The target is an antiterminator Q family protein from Enterobacterales, a member of a family that helps RNA polymerase read through transcription terminators. The site is built mostly from helices, with an adjoining loop, and mixes hydrophobic side chains with polar and acidic ones. The binder is a helical miniprotein of 71 residues.

Target sequence: MLAKKILLEKQNKPGRDIQHILELWGAWAANDNSQIDWQPVAAGFKRLLPHTKKSRPQCDDDYGIIIDAAVACLQKVRKPQELQLIIVHYVYGVSKRAIARHLGLTEGRIRQKMQISEAFIEAYLNISGVIL

Starting binder sequence: DEIEAKLAILKKKLSRYAKAISEARSLLKESGGDGSEREILEILLSYYIRVFRKLQRKFSRIRREFRRELQ

A model of the two together, with the target as the first chain:
């Protein structure tokens, strides 16, 4: 209890950004050491994928595994579409505008859905005592 | 000791991803989902496979190092 409380107080420092954490995780998850078959990715999203992938800053394996556990909890307790949005944006690099156009929703609606998922992941990390 | 804990965590995660991959492939094979559900499953499957392979390589590397230290 006390140690967890102290960790939570440290994590409330200004400047911490869940989007930045997920950007690091997404780059880690996207790290392509082999030519994995991106071709089986749904045909509708295939044309939205970046033609050229820029090198992105990524976290190390230990942090990636920890962040991935928080992301995976979306699968257990929330709808699969929420995890889909997180993956498509942060792992595959598709803009929120392009996602919205693809799904026939407004960009604002996509931002709202993603903000809910991001808040969930952030709360999970904070309660778990993760220091990033 | 610390290495054994890392291997146990990785093994548990690998098992979860293997199950998720198997379930997603089974659902895709049934072709009962509409285009939206198939799209979700295909995206999730691609992600699960990518992370599974990353974790599998890490597990194998750590396990190999651990066995050498026991020699």
């Amino acid at each position: 209890m006390l140690a967890k409380k102290i960790l939570l107080e440290k994590q409330n420092k200004p400047g911490r950004d869940i989007q930045h954490i997920l950007e690091l995780w997404g780059a880690w998850a996207a790290n392509d050491n082999s030519q994995i078959d991106w071709q089986p990715v749904a045909a509708g999203f295939k044309r939205l994928l970046p033609h050229t992938k820029k090198s992105r800053p990524q976290c190390d394996d230990d942090y990636g595994i920890i962040i991935d556990a928080a992301v995976a909890c979306l699968q257990k307790v929330r709808k699969p579409q929420e995890l889909q949005l997180i993956i498509v944006h942060y792992v595959y690099g598709v803009s929120k505008r392009a996602i919205a156009r693809h799904l026939g929703l407004t960009e604002g609606r996509i931002r709202q859905k993603m903000q809910i998922s991001e808040a969930f992941i952030e709360a999970y990390l904070n309660i778990s005592g993760v220091i990033l | 000791d610390e290495i054994e804990a890392k291997l146990a965590i990785l093994k548990k995660k690998l098992s979860r991803y293997a199950k998720a991959i198997s379930e997603a492939r089974s659902l895709l094979k049934e072709s009962g989902g509409d285009g939206s559900e198939r799209e979700i499953l295909e995206i999730l499957l691609s992600y699960y496979i990518r992370v599974f392979r990353k974790l599998q390589r890490k597990f194998s590397r750590i396990r190999r190092e651990f066995r050498r230290e026991l020699q």

All structures and binding outcomes described here are computed predictions, not measurements. Each candidate is compared with the parent, the best design at that point, which is initially the starting binder.

The first candidate changes binder Tyr47 to Arg and Arg50 to Leu. It is expected to be a much weaker binder. In the parent, Tyr47 lies against target Trp25 and Ile87 and hydrogen bonds to Asp68, while Arg50 meets target Ala29, Ala30 and Trp38. The candidate cannot be placed reliably on the target, so its contacts are unknown. A charge in place of a ring among hydrophobic neighbors is a plausible cost, but the pair does not separate the two effects.

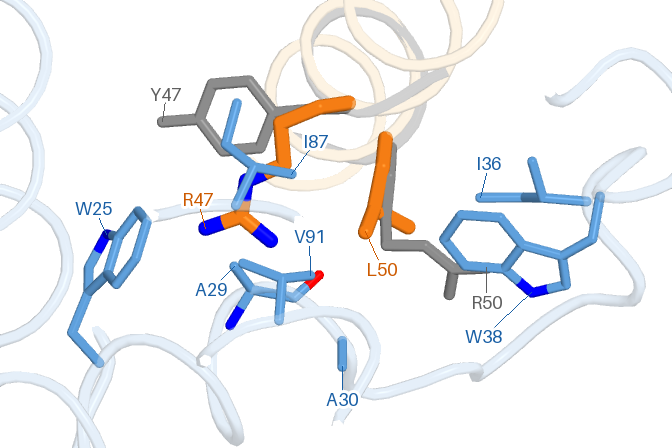
Tyr47 to Arg and Arg50 to Leu, overlaid on the parent's pose near target Trp25, Trp38 and Ile87, with old side chains gray, new ones orange and target residues blue. These views use one predicted model apiece and draw its polar contacts as dashes; the description keeps to bonds found in a majority of the models.

Changing Lys13 to Arg, on the binder's first helix, is computed to be favorable. The lysine only rests against target Ile65. Arginine hydrogen bonds to that residue's backbone, forms a salt bridge with Asp68 and touches Ala69. Its broad guanidinium group can donate hydrogen bonds in several directions, which probably suits this spot. This candidate becomes the parent.

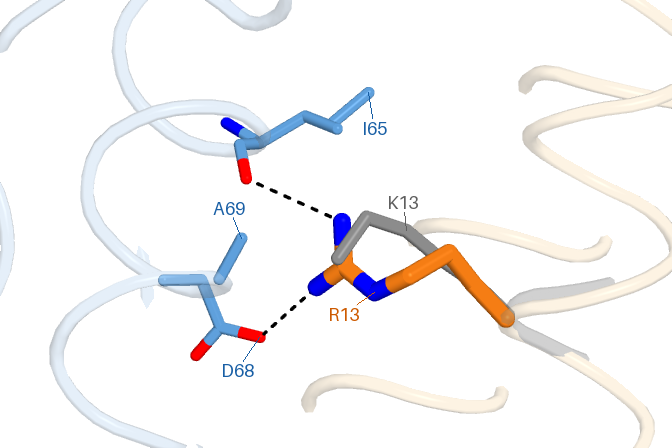
Lys13 to Arg, with target Ile65, Asp68 and Ala69.

With Arg13 to Met and Leu28 to Asp, the design is expected to bind much more weakly. Methionine touches target Ile65 but can make neither the hydrogen bond nor the salt bridge. Binder position 28 has no lasting contact with the target in either form, so any effect there would be indirect, perhaps through the stability of the first helix.

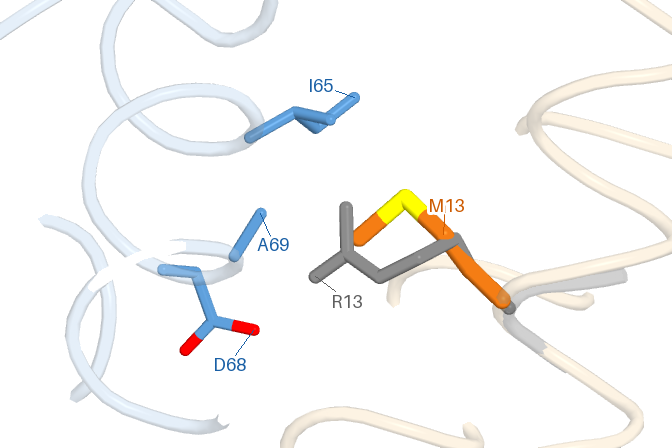
Arg13 to Met, with target Ile65, Asp68 and Ala69.

The next candidate combines Leu28 to Val with Ile43 to Trp, and the pair is computed to be strongly unfavorable. Ile43, on the binder's second helix, nestles among target Phe45, Gln84, Ile87 and Val88. An indole ring may be too large for that space, though no dependable model of the complex emerges and Val28 could also contribute.

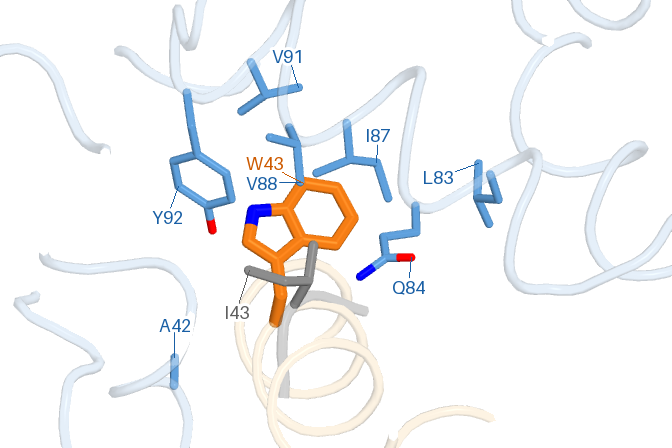
Ile43 to Trp, overlaid on the parent's pose near target Gln84, Ile87, Val88 and Tyr92.

Ile43 to Val together with Val51 to Ile gives what is expected to be a stronger binder. Valine keeps the target neighbors that isoleucine had at position 43. Further along the helix, Val51 only grazes target Trp28, Ala29 and Asp68, whereas Ile51 sits firmly against them. The extra carbon seems to fill a gap, although neither substitution is tested alone. Both pass into the new parent.

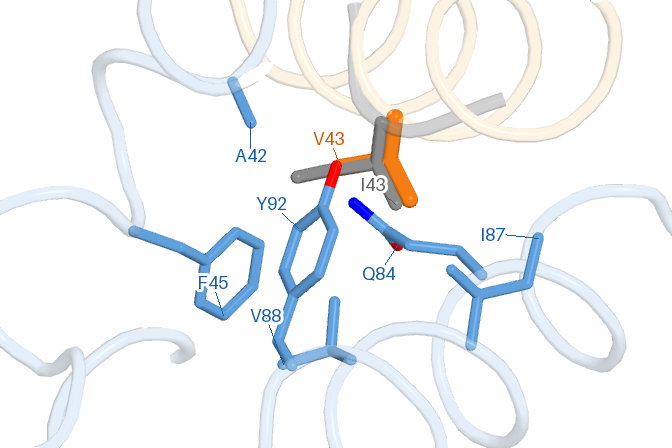
Ile43 to Val, with target Phe45, Gln84, Ile87 and Val88.

For Arg53 to Ile, the computed effect is about neutral. The arginine leans on Ile36 in the target's loop, and the isoleucine just brushes Trp38. That loop contact appears to be worth little in this design, and the parent keeps Arg53.

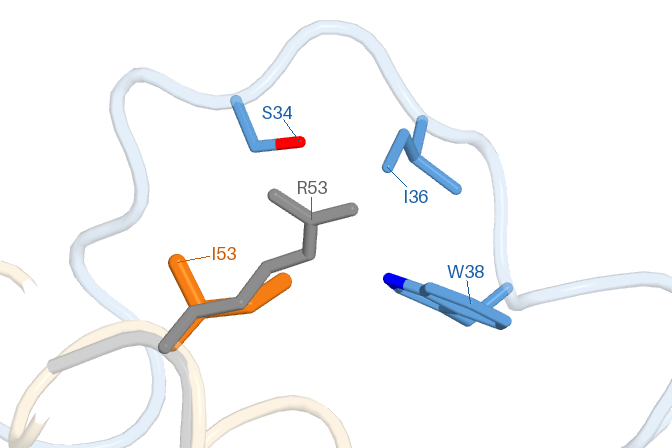
Arg53 to Ile, with target Ser34, Ile36 and Trp38.

A candidate with Ile40 to Thr and Lys58 to Asn is expected to bind about as well as the parent. Thr40 stays against target Pro80 and Gln84, losing Gln81 but adding a hydrogen bond to Gln84. Asn58 gives up a salt bridge with target Asp62 and hydrogen bonds to Asp61. Gains and losses may cancel, and neither substitution is kept.

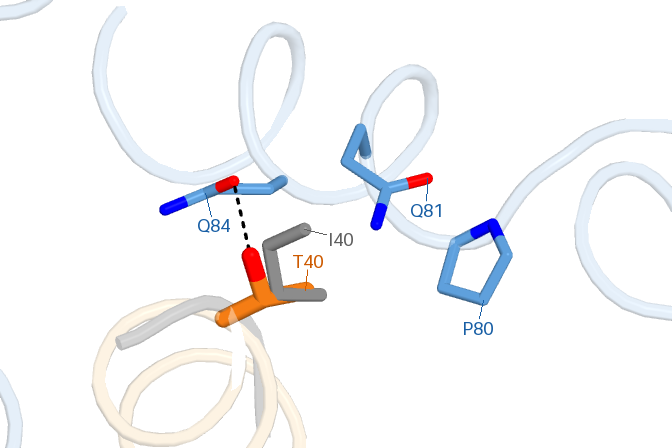
Ile40 to Thr, with target Pro80, Gln81 and Gln84.

Arg50 to Leu paired with Arg61 to Glu is computed to be favorable. Leu50 gives up the arginine's contacts with target Ala29, Ala30 and Trp38 and settles against Pro40, a suitable nonpolar partner. Elsewhere, binder Tyr47 gains contact with target Leu83, and binder Arg53 forms a salt bridge with Asp32. Glu61 replaces a residue that hardly reaches target Asp61 and puts a like charge beside it, so its contacts offer no reason for a gain.

Both substitutions enter the parent. Since Leu50 is accommodated here, Arg47 looks the likelier cause of the first candidate's result, although the surrounding sequence differs.

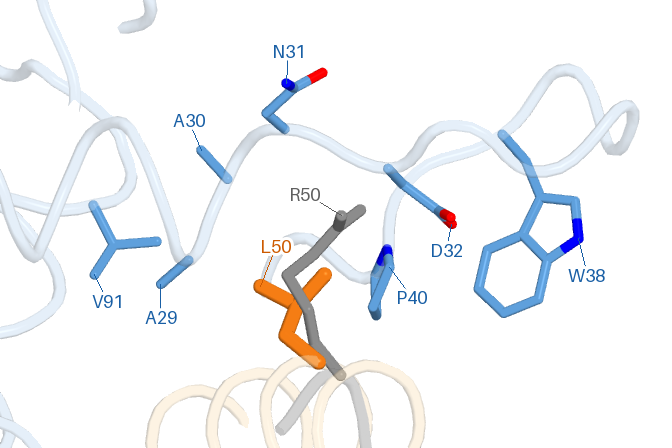
Arg50 to Leu, with target Ala29, Ala30, Trp38 and Pro40.

On its own, Tyr48 to Thr yields a design expected to be a far weaker binder. The tyrosine both lies against target Gln75 and hydrogen bonds to it, while threonine makes no persistent target contact. Both residues carry a hydroxyl, so the comparison suggests that reach and ring surface are what matter.

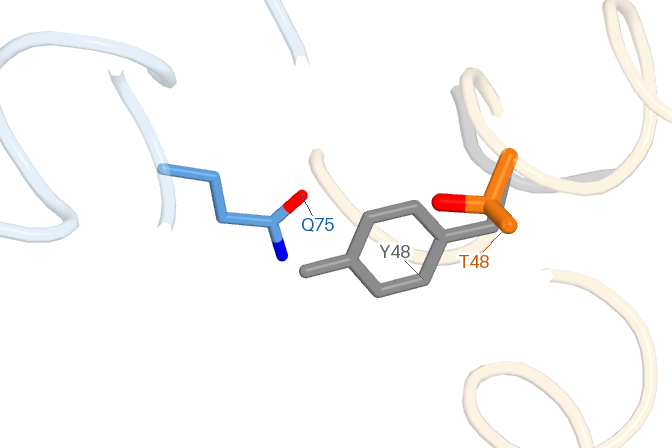
Tyr48 to Thr, with target Gln75.

Substituting Glu39 to Met and Ile51 to Met is computed to be highly unfavorable. Met39 remains against target Phe45 and His102 and adds Gly44, but loses the glutamate's hydrogen bond to His102. Met51 touches the same target residues as isoleucine, so any cost there is not evident from its contacts. The salt bridge from binder Arg53 to target Asp32 also disappears.

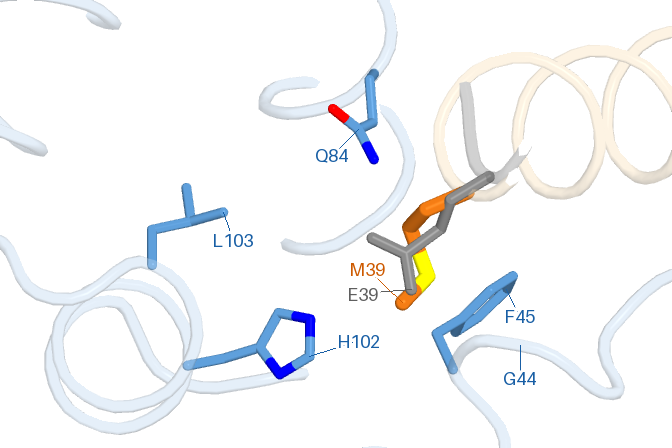
Glu39 to Met, with target Gly44, Phe45 and His102.

When Glu39 to His accompanies Ile51 to Met, the design is again expected to be a much weaker binder. His39 touches only target Gly44, leaving Phe45 and His102 behind, while Met51 keeps its neighbors. This candidate and the previous one both lack the hydrogen bond to His102 and both carry Met51, so either feature could be responsible.

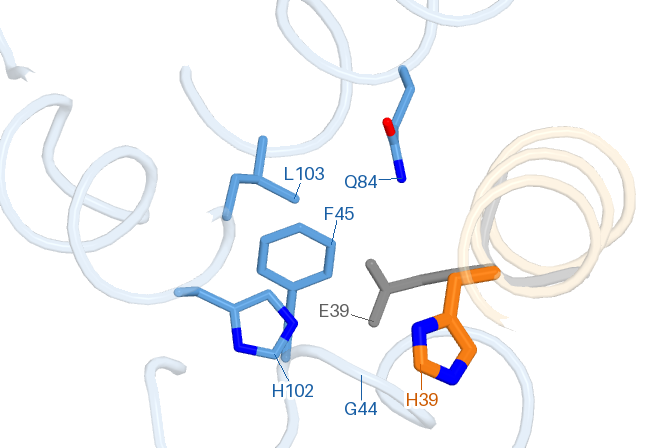
Glu39 to His, with target Gly44, Phe45 and His102.

Another candidate carries Glu39 to Arg and Tyr48 to Gln, a combination computed to be unfavorable. Like histidine, Arg39 meets only target Gly44. Gln48 preserves the hydrogen bond to target Gln75 but loses the ring's close packing. The drop is smaller than with Thr48, consistent with some value in reaching Gln75, though the change at position 39 clouds the comparison.

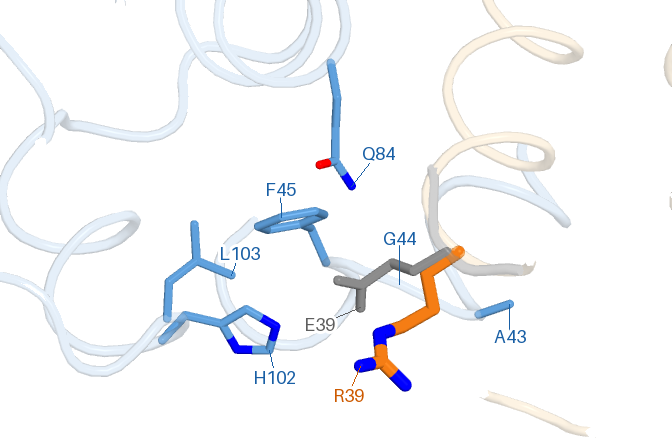
Glu39 to Arg, with target Gly44, Phe45 and His102.

The single substitution Tyr47 to Met is expected to make a weaker binder. Methionine retains the hydrophobic contacts with target Leu83 and Ile87, but loses Trp25 and the hydrogen bond to Asp68. Tyrosine seems to suit this position because it offers a ring to the nonpolar surface and a hydroxyl to the nearby acid.

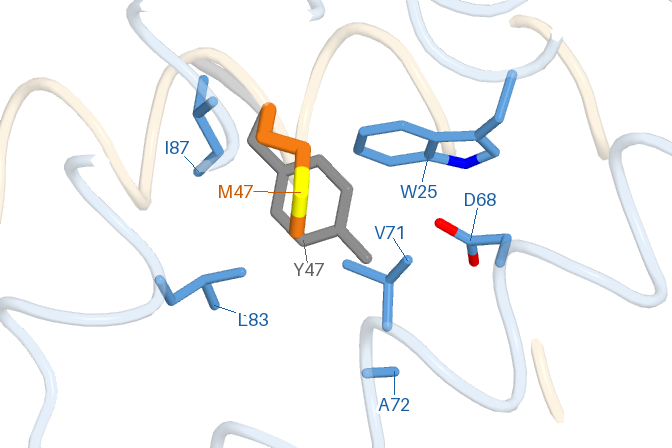
Tyr47 to Met, with target Trp25, Asp68, Leu83 and Ile87.

Together, Arg13 to Leu and Ser46 to Asp are computed to be unfavorable. Leu13 touches only target Ala69, forfeiting the bonds to Asp68 and the Ile65 backbone. Asp46 exchanges the serine's hydrogen bond to target Tyr92 for bonds to the backbone of Val41 and Ala42. New hydrogen bonds need not bring a net gain, and here they may be outweighed by those lost or by the cost of stripping water from a carboxylate.

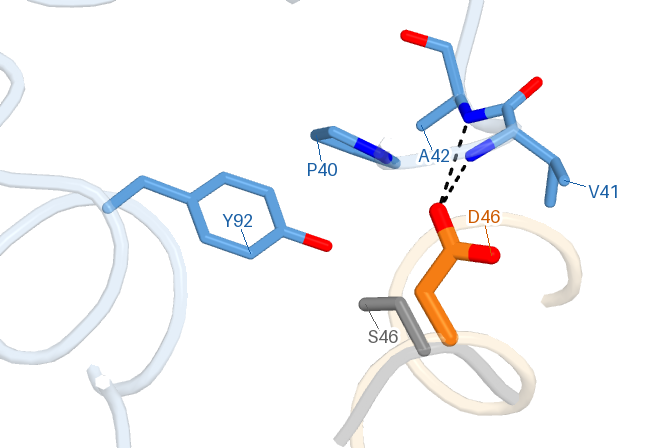
Ser46 to Asp, with target Pro40, Val41, Ala42 and Tyr92.

With Ile51 to His as its only change, the next candidate is expected to bind far more weakly. Histidine stays against target Trp28 and even hydrogen bonds to Asp68, but loses Ala29. Binder Tyr48 also loses its hydrogen bond to target Gln75, and binder Val43 parts from Tyr92. A flat, polar ring may fit this space poorly enough to disturb contacts along the helix.

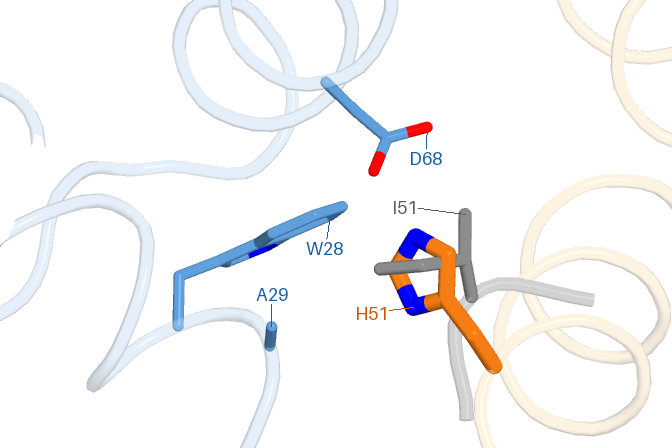
Ile51 to His, with target Trp28, Ala29 and Asp68.

The pairing of Tyr47 to Asn with Leu50 to Met is computed to be very unfavorable. No trustworthy bound arrangement is found, so only the parent's contacts can guide the explanation. Asparagine is probably too short and polar to cover target Trp25, Leu83 and Ile87 as tyrosine does. The effect of Met50 beside target Pro40 is unresolved.

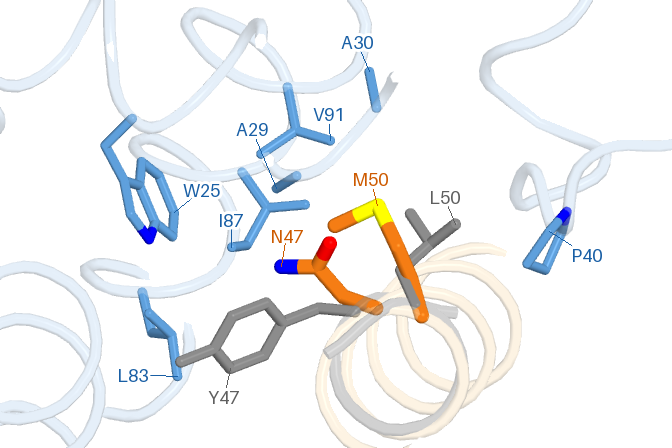
Tyr47 to Asn and Leu50 to Met, overlaid on the parent's pose near target Trp25, Pro40, Leu83 and Ile87.

Ile51 to Leu with Leu55 to Tyr produces a design expected to be a weaker binder. Leu51 keeps target Trp28 and Asp68 but, like histidine, loses Ala29. Tyr55 retains target Ile65, adds Trp28 and hydrogen bonds to Asp68. Further away, binder Val43, Ser46 and Tyr47 each lose a contact, which suggests that the new side chains seat the helix less well.

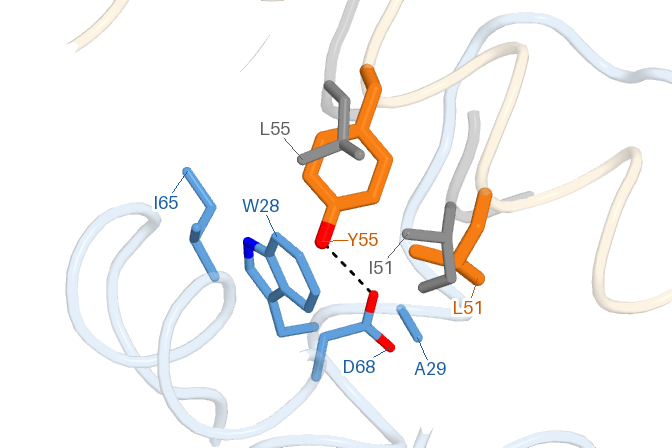
Ile51 to Leu and Leu55 to Tyr, with target Trp28, Ala29, Ile65 and Asp68.

Changing Tyr17 to Gln and Val43 to Trp is computed to be strongly unfavorable. Gln17 no longer engages the target, removing a hydrogen bond to Asp68. Trp43 reaches target Val41 and Leu49 but loses Ala42 and Ile87, and binder Arg13 loses its bond to the Ile65 backbone. Both candidates containing Trp43 fare poorly, which points to a size limit, although each carries a second substitution.

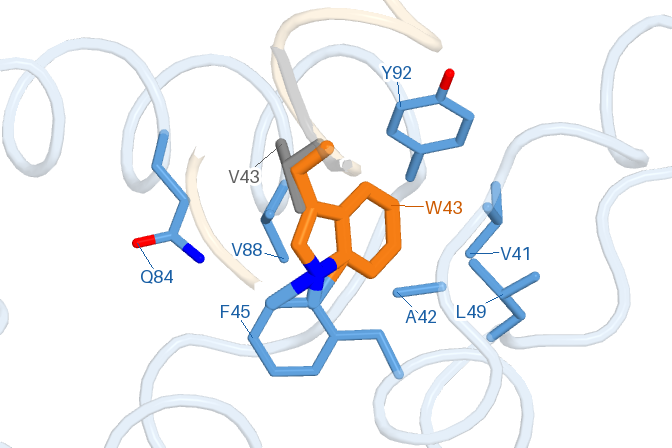
Val43 to Trp, with target Val41, Phe45, Leu49, Val88 and Tyr92.

The best design overall is therefore the standing parent, which carries Lys13 to Arg, Ile43 to Val, Arg50 to Leu, Val51 to Ile and Arg61 to Glu. Its interface is modelled with confidence, and it is expected to be a much stronger binder than the starting design.

Final binder sequence: DEIEAKLAILKKRLSRYAKAISEARSLLKESGGDGSEREILEVLLSYYILIFRKLQRKFSEIRREFRRELQ

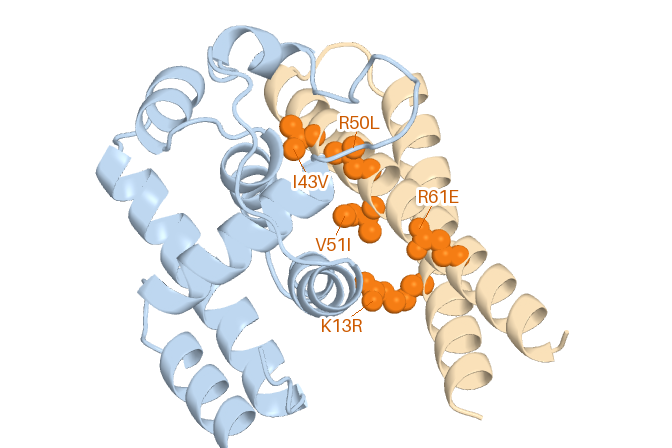
The final complex, with the target pale blue, the binder pale orange and side chains that differ from the start shown as orange spheres.

For this target, the predictions favor a helix with closely fitted nonpolar side chains, supported by polar groups that reach specific partners. Single substitutions give the clearest guidance. Binder position 47 favors a tyrosine spanning target Trp25, Leu83, Ile87 and Asp68, and position 48 a tyrosine reaching Gln75. Position 51 favors isoleucine against target Trp28 and Ala29, and position 13 an arginine that engages Asp68 and the Ile65 backbone.

Paired substitutions suggest, less firmly, a small branched residue at binder position 43, leucine at 50 beside target Pro40, glutamate at 39 for His102 and tyrosine at 17 for Asp68. Positions 40, 53 and 58 appear more tolerant. The predictions argue against tryptophan at 43, nonpolar replacements at 13, removing the ring at 47 or 48, and accepting a poorer fit at 51 for the sake of an extra hydrogen bond.